Tracing changes to a minibinder against an IclR family regulator

The starting design was a 70-residue minibinder directed at an IclR family transcriptional regulator from Burkholderiales. All structures and binding effects described here were predicted by computer, and none was measured in a laboratory.

Target sequence, possibly one domain of the protein: MSSSQSVRSVARAIGILQAMNRQPVSTIDMLHLQTSLPKPTIVRLLRTLEDLLLVRHAPQHGAYYLTSEVRSLSSGYHSEPQIVEAAMSLMDAMTLKVKWPMAIAVFEDNAVVVRYSTIPLSPLALLHSSINMRLSLASRALGRAYLAFCDNEEQEIILDALTLSNNVEDAPTRDRVAFQALLQDIRSNGYATRSRTVRPVSQTIAVPILVQNRVVATVGLTFFSSVLTDKKAIATYLADLQELARNVSTRLQQLDNPSHDQALSNAKNSLKHKDK

Starting design: SEYIEITSPESVILLLLAHDVRNTVTDDDEIILEYDPDNVSEDQIQELYDFLADEENYQKIVDMFHGFEI

Structure prediction before any mutation:
């Protein structure tokens, strides 16, 4: 048994919410399989979650679903919402125009994790496109763009960690000299592409999103290699992708420092009301 | 709109992109194409359905889309 100061029922309730988040509608049988919790335990915890308005029972379907109240559990978390908020409309507009899907990712735990994808807006959405949410820093374009543009100290730390990775896509970092030369080429060119040995049916071109010379996210456009060559895709889309990245950076700075007068006015009014 | 002769999985991709043709898979695993008739002719759509009705062609499309990753 793990040494635990944790409250078991709380841990189990969170586990149920996480399992329900994997699909829009959940049955007791599904939650049992997903959590390994006894069904009577699941029923009791679902009742509590219903009382808290986080879950609702749909009796006509014999099922349960999350309510919009679950958004309150994440509304205080800043970095991911600000990046998606800054980028979403620009990414949507580009995909609607050029039809190729886009993705934006952030660094997490020695990978980049996709936070938003426009693939649902692309004609390619419904013929079994799989979206891998966690992407190798070493082999995927979004990851390579992050790694090439992070500062030298951060890059060395990450490269050291990646040489110990069990992910086959991270193996190129074990030839440190060749891999750092690749990263320098990416930095010089201003964009990255996916390793040709990884999923050759498609290709991504990706660029960093820089705020005050720090890479905070990466954004890319994915296309079928049989339809576009890398050279043609770069010639056609890179400049627009780089302009999109600059516009996202500007919006991120505005979100961190919204309209100065409006933000100050809102804060002052909030403090005045609380003081009275 | 430009008619695209369908000879390969690549021409299917070009058609979907050029004319914004979407798809939905039914409970019976049938593909229903969704499109604006002002953007693409019914003859073009019928040619696409005919192409997808061939099991070998359909499987090539599925395999290609399965390989589409970020």
């Amino acid at each position: 048994m793990s040494s635990s100061q944790s409250v078991r029922s709380v841990a189990r309730a969170i586990g149920i919410l996480q399992a329900m988040n994997r699909q829009p509608v959940s049955t007791i049988d599904m939650l049992h399989l997903q959590t390994s919790l006894p069904k009577p335990t699941i029923v009791r915890l679902l009742r509590t979650l219903e009382d808290l308005l986080l879950v609702r029972h749909a009796p006509q379907h014999g099922a349960y679903y999350l309510t919009s109240e679950v958004r309150s559990l994440s509304s205080g978390y800043h970095s991911e919402p600000q990046i998606v908020e800054a980028a979403m409309s620009l990414m949507d507009a580009m995909t609607l125009k050029v039809k190729w899907p886009m993705a934006i990712a952030v660094f997490e735990d020695n990978a980049v994790v996709v936070r938003y994808s426009t693939i649902p807006l692309s004609p390619l959405a419904l013929l079994h496109s799989s979206i891998n949410m966690r992407l190798s820093l070493a082999s995927r374009a979004l990851g390579r763009a992050y790694l090439a543009f992070c500062d030298n100290e951060e890059q060395e730390i990450i490269l050291d960690a990646l040489t110990l990775s069990n992910n086959v896509e991270d193996a190129p970092t074990r030839d440190r000299v060749a891999f750092q030369a690749l990263l320098q080429d990416i930095r010089s060119n201003g964009y990255a592409t996916r390793s040709r040995t990884v999923r050759p049916v498609s290709q991504t071109i990706a660029v960093p999103i820089l705020v005050q010379n720090r890479v905070v996210a990466t954004v890319g456009l994915t296309f079928f290699s049989s339809v576009l060559t890398d050279k043609k895709a770069i010639a056609t889309y890179l400049a627009d992708l780089q302009e999109l990245a600059r516009n996202v950076s500007t919006r991120l700075q505005q979100l961190d420092n919204p309209s100065h007068d409006q933000a100050l006015s809102n804060a002052k009014n909030s403090l005045k009301h609380k003081d009275k | 709109s430009e008619y695209i002769e369908i000879t390969s999985p690549e021409s299917v991709i070009l058609l979907l992109l050029a004319h914004d043709v979407r798809n939905t898979v039914t409970d019976d695993d049938e593909i229903i194409l969704e499109y604006d008739p002002d953007n693409v002719s019914e003859d073009q759509i019928q040619e696409l359905y005919d192409f997808l009705a061939d099991e070998e062609n359909y499987q090539k499309i599925v395999d290609m889309f399965h390989g589409f990753e970020i």

The binder's first helix laid Ile13, Leu14 and Leu17 across a largely nonpolar target surface including Trp100, Leu124, Phe224 and Val227. Its first strand met the target loop around Pro123 and Leu126, while Met64 and Phe65 of its third helix leaned on target Phe224. In the binder's tail, Phe68 and Ile70 made packing contacts, and Glu69 formed salt bridges with target Arg140 and Arg199. This design was the first incumbent.

Trial 1. Changing Leu17 to Asp in the first helix ranked far worse. The leucine had rested against target Lys99, Trp100, Pro123 and Leu124, and the variant could not be placed reliably. A short, charged side chain probably suited this greasy patch poorly.

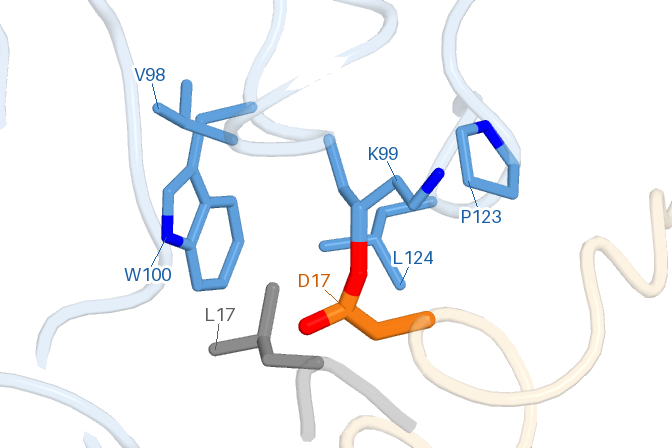
Leu17 to Asp near target Lys99, Trp100 and Leu124, with the old side chain gray, the new one orange and target residues blue. In every panel, a dashed line is a polar contact in that particular model; the text goes by what most predictions agree on, which may be fewer bonds.

Trial 2. His66 to Asn, in the third helix, was predicted to be neutral, so the incumbent stayed. Neither side chain held a lasting contact with the target. Binder Phe65 newly reached target Leu126, without evident benefit.

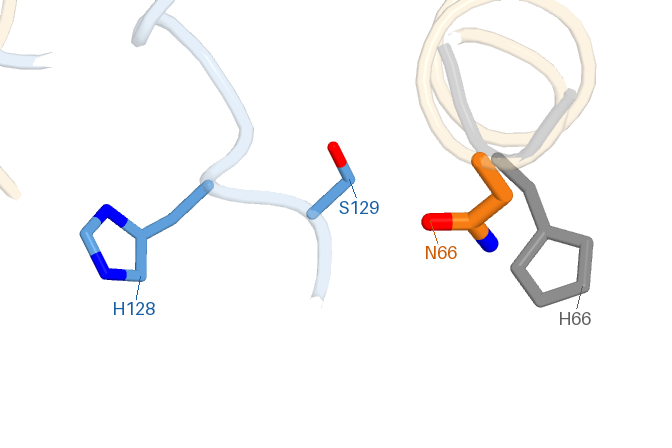
His66 to Asn, with target His128 and Ser129.

Trial 3. Together, Ile13 to Lys, Phe68 to Trp and Glu69 to Ala came out far behind in the prediction, with no dependable binding arrangement. The changes put a charge where Ile13 had met target Phe224 and Val227, enlarged a well-surrounded ring, and removed the acid paired with the target arginines. Any of these could have been responsible.

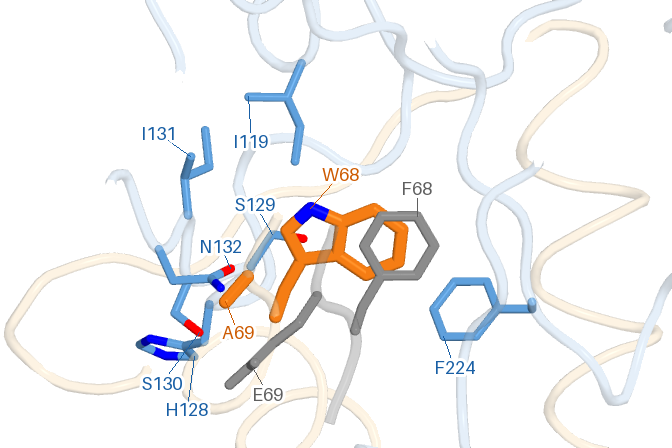
Phe68 to Trp and Glu69 to Ala, overlaid on the earlier pose near target Ser130, Asn132 and Phe224.

Trial 4. Ile13 to Trp was predicted to be harmful. This first-helix position kept target Phe224 and exchanged Val227 for Trp100 and Leu124. Meanwhile binder Leu17, Arg22 and Ile70 lost contacts with target Leu124, Pro123 and Arg194, respectively, suggesting that the bulky ring shifted the binder.

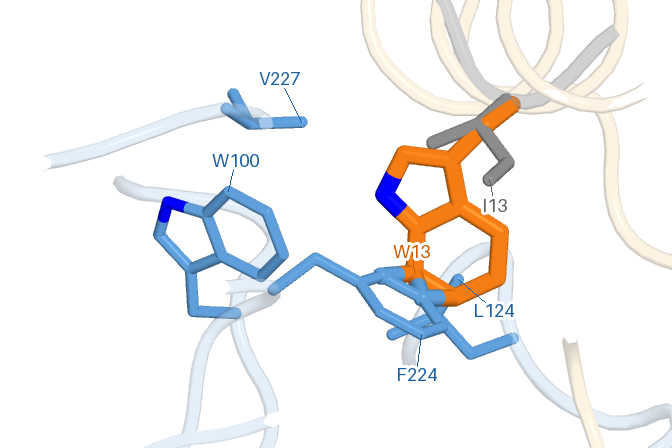
Ile13 to Trp near target Trp100, Leu124 and Phe224, with the old binder overlaid on the new pose.

Trial 5. With Glu10 to Phe in the first helix, the design ranked worse. Both residues lay against target Ser226. Binder Asn23 gained hydrogen bonds to the target backbone, but Ile13, Leu17 and Met64 parted from target Val227, Lys99 and Phe224, respectively. The lost packing may have outweighed the new bonds.

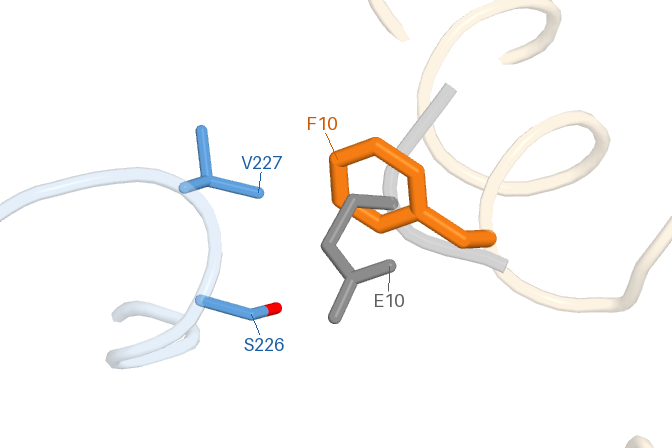
Glu10 to Phe beside target Ser226 and Val227.

Trial 6. The combination of Ile13 to Met, Asp20 to Trp and Ile70 to Phe was predicted to be strongly deleterious and yielded no trustworthy pose. Asp20 had sat in a loop against target Lys99, and Ile70 among target Ala103, Leu135 and Leu142. Crowding by the new rings was plausible, but no single change could be blamed.

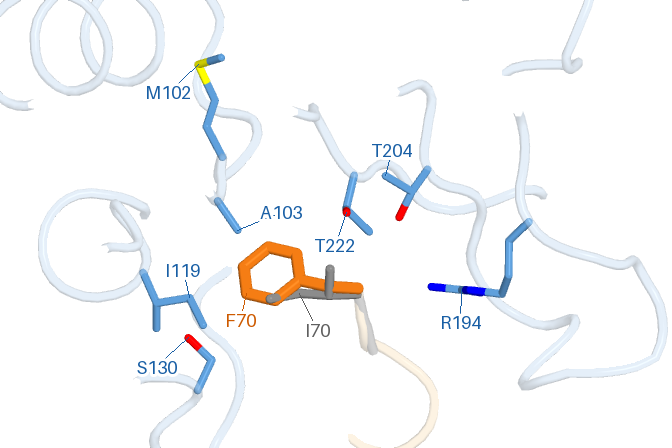
Ile70 to Phe among target Ala103, Arg194 and Thr204.

Trial 7. Together, Ser11 to Thr, His66 to Asn and Glu69 to Asp ranked better, giving a new incumbent. Position 11, in the first helix, made no consistent contact before or after. The backbone of Asn66 gained a hydrogen bond to target Arg199. The shorter Asp69 preserved the salt bridges and added a hydrogen bond to the backbone of target Asn132. Since Asn66 alone had been neutral, the gain probably needed at least one of the other changes.

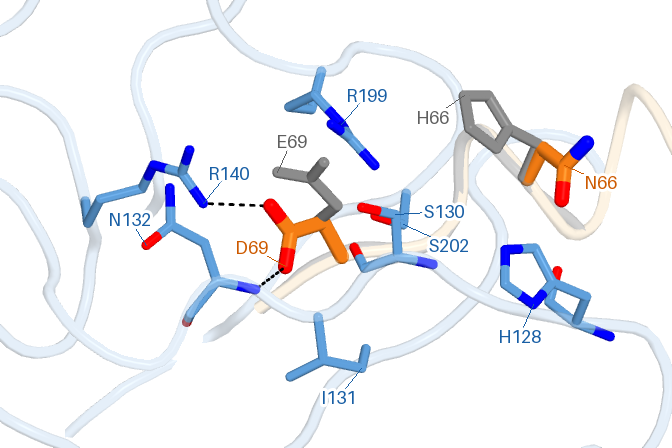
Glu69 to Asp and His66 to Asn, with target Asn132, Arg140 and Arg199.

Trial 8. A variant carrying Leu17 to Ile, Tyr58 to Arg and Phe65 to Ile came out behind the incumbent in the prediction. Ile17 kept the leucine's partners and added target Pro123, while neither residue at position 58 engaged the target steadily. Phe65 had nestled against target Leu124, Leu127 and Phe224, whereas Ile65 only grazed Leu124, Ser129 and Phe224. The missing ring was a likely cause, though this trial did not isolate it.

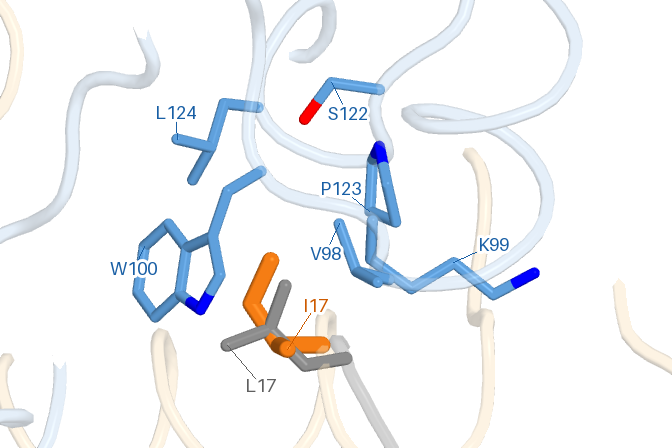
Leu17 to Ile, with target Lys99, Trp100, Pro123 and Leu124.

Trial 9. Phe65 to Leu, in the third helix, was predicted to be deleterious. Leucine still reached target Leu127 and Phe224 but lost Leu124. Being nonpolar was apparently not enough, and the broad aromatic ring may have been needed to span this surface.

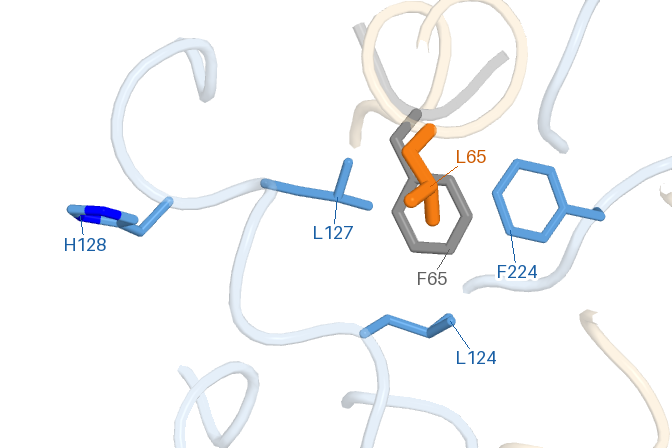
Phe65 to Leu near target Leu124, Leu127 and Phe224.

Trial 10. In the tail, Phe68 to His ranked far worse and left the binder's placement uncertain. The phenyl ring had fitted among target Pro101, Ser202, Thr222, Phe223 and Phe224. Histidine is also aromatic, but its smaller, more polar ring probably filled that space poorly.

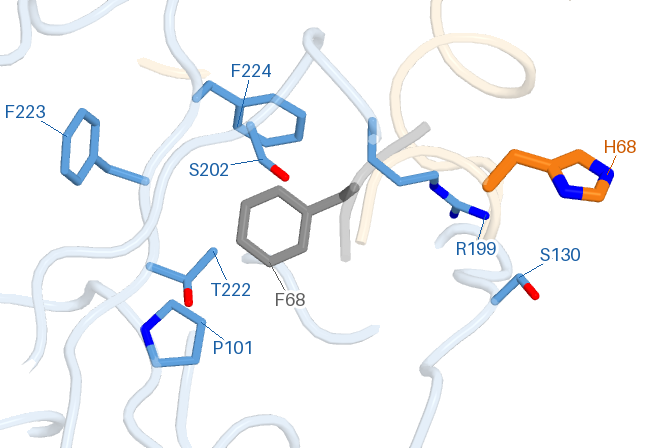
Phe68 to His, overlaid on the earlier pose among target Pro101, Thr222, Phe223 and Phe224.

Trial 11. Asn23 to Met, in the first strand, was predicted to be helpful and was carried forward. Asparagine had rested on target Leu126, while methionine only brushed Pro123, Ala125 and Leu126. Binder Glu10 gained a hydrogen bond to target Ser226 and contact with Val227, and binder Arg22 traded its bond to the backbone of target Leu121 for packing against Ala125. Methionine's own contacts explained little, so the benefit may have come from this wider resettling.

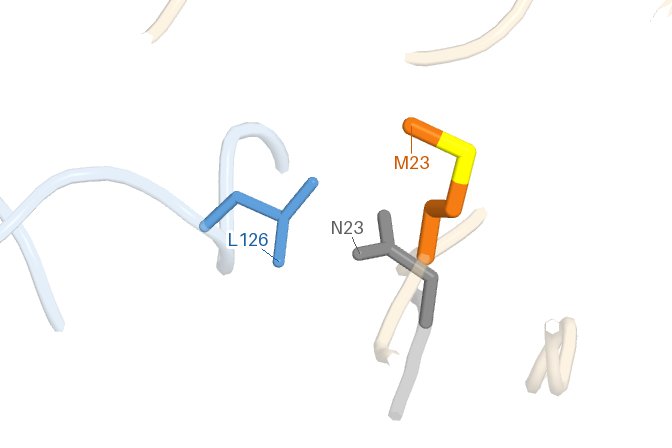
Asn23 to Met beside target Leu126, with the old binder overlaid on the new pose.

Trial 12. Glu10 to Pro came out ahead in the prediction and became part of the incumbent. Proline stayed against target Ser226 but gave up the hydrogen bond and the contact with Val227, while binder Thr24 newly met target Leu127. Proline restricts the backbone and often suits the start of a helix, so it may have steadied the first helix in a way that neither glutamate nor phenylalanine could.

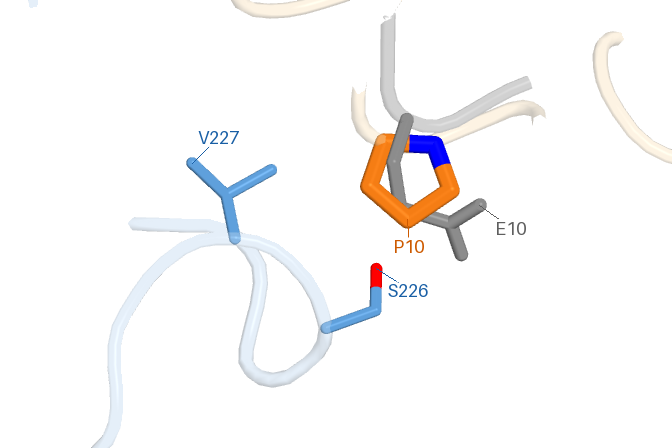
Glu10 to Pro beside target Ser226 and Val227.

Trial 13. Leu17 to Ile, this time alone, was predicted to be harmless but offered no gain, so leucine stayed. Isoleucine held target Lys99 and Trp100 and let go of Pro123 and Leu124. Binder Leu16 took up Leu124, perhaps compensating. This tolerance pointed toward the other changes as the cause of the setback in trial 8.

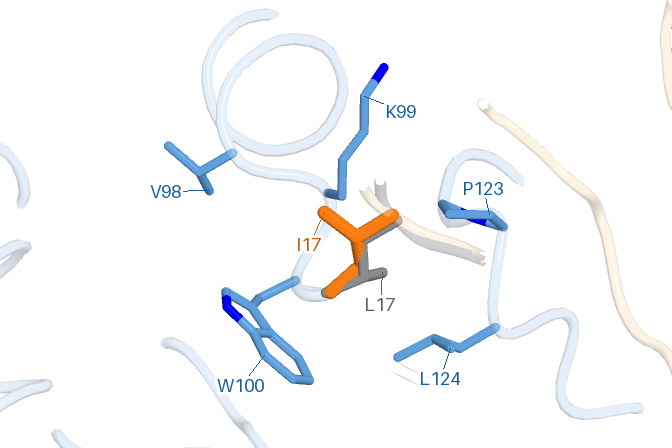
Leu17 to Ile near target Val98, Lys99, Trp100 and Leu124.

Trial 14. Changing Met23 to Gln ranked worse. In the incumbent, the backbone of Met23 by now formed hydrogen bonds with the backbones of target Pro123 and Ala125. Glutamine merely skimmed that loop, and binder Thr24 lost target Leu127. Like asparagine earlier, this polar amide seemed less able than methionine to seat the strand.

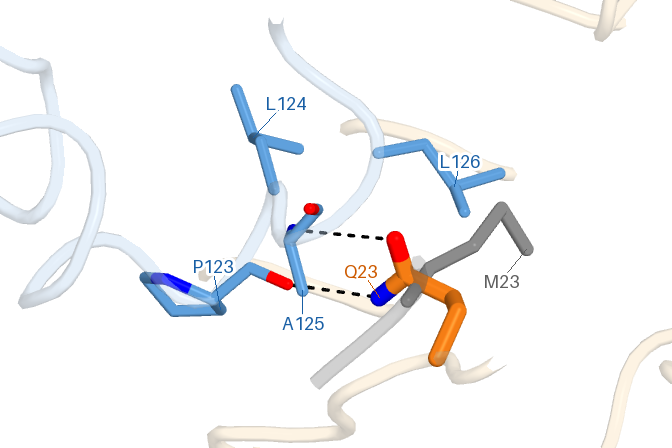
Met23 to Gln along target Pro123 to Leu126, with the old binder overlaid on the new pose.

Trial 15. At the binder's last residue, Ile70 to Ser was predicted to be very harmful. Serine kept target Leu135 and Arg194 and added a backbone hydrogen bond to Thr204, but lost Ala103. Farther away, the backbone bonds of binder Met23 disappeared, as did the contact of Thr24 with target Leu127. New packing on target Leu124 and Leu126 did not compensate, suggesting that nonpolar bulk at the tail helped position the whole binder.

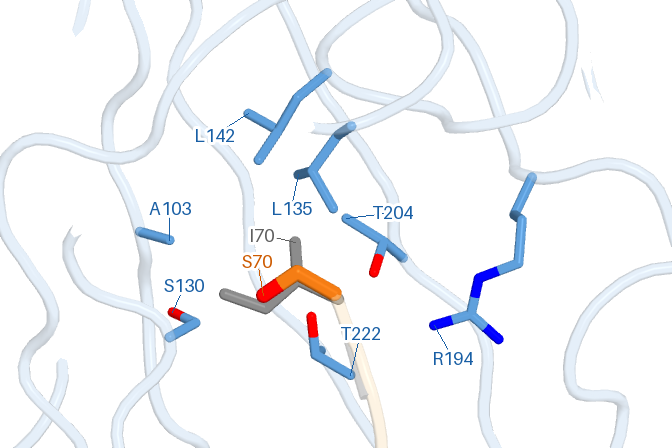
Ile70 to Ser near target Ala103, Leu135, Arg194 and Thr204, with the old binder overlaid on the new pose.

Trial 16. Val25 to Glu, in the first strand, came out behind in the prediction. Valine had lightly touched target Ala125 and Leu127, and glutamate made only glancing contact with Leu126. Binder Phe65 gained contacts with target Leu127 and Ser130, but binder Met23 and Thr24 again lost their backbone bonds and packing, respectively. A charge beside this nonpolar loop may have displaced the strand.

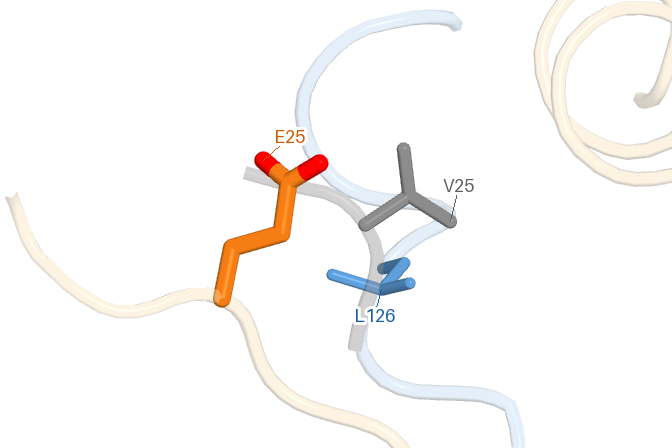
Val25 to Glu beside target Leu126, with the old binder overlaid on the new pose.

The best design was the incumbent from trial 12. It carried Glu10 to Pro, Ser11 to Thr, Asn23 to Met, His66 to Asn and Glu69 to Asp, ranked far better than the start, and had a confidently predicted interface.

Final design: SEYIEITSPPTVILLLLAHDVRMTVTDDDEIILEYDPDNVSEDQIQELYDFLADEENYQKIVDMFNGFDI

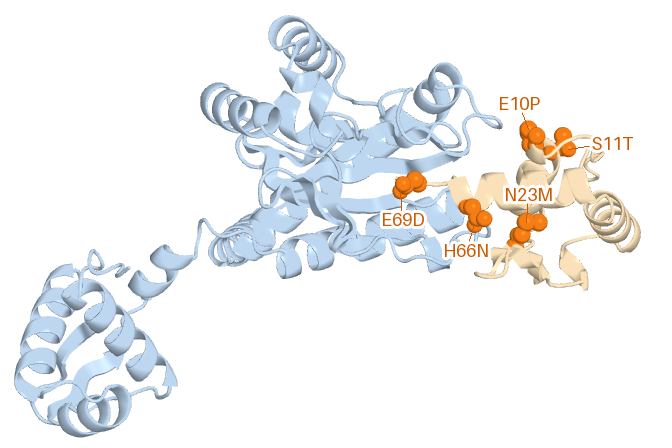
The final complex, with the target pale blue, the binder pale orange and side chains that differ from the start as orange spheres.

Against this target, the predictions favored a binder tail with an acid between two nonpolar anchors. Phe68 supplied a phenyl ring beside target Pro101 and Phe224, Asp69 paired with target Arg140 and Arg199, and Ile70 brought aliphatic bulk to target Ala103 and Leu135. Nearby, phenylalanine was preferred to leucine at binder position 65.

In the first helix, the predictions favored proline at position 10, isoleucine at 13, and leucine or isoleucine at 17, with the latter two positions facing the patch around target Trp100. In the first strand they favored Met23 and Val25, with the binder backbone bonded to target Pro123 and Ala125. They disfavored acids at 17 or 25, large rings at 10 or 13, amides at 23, and smaller polar residues at 68 or 70.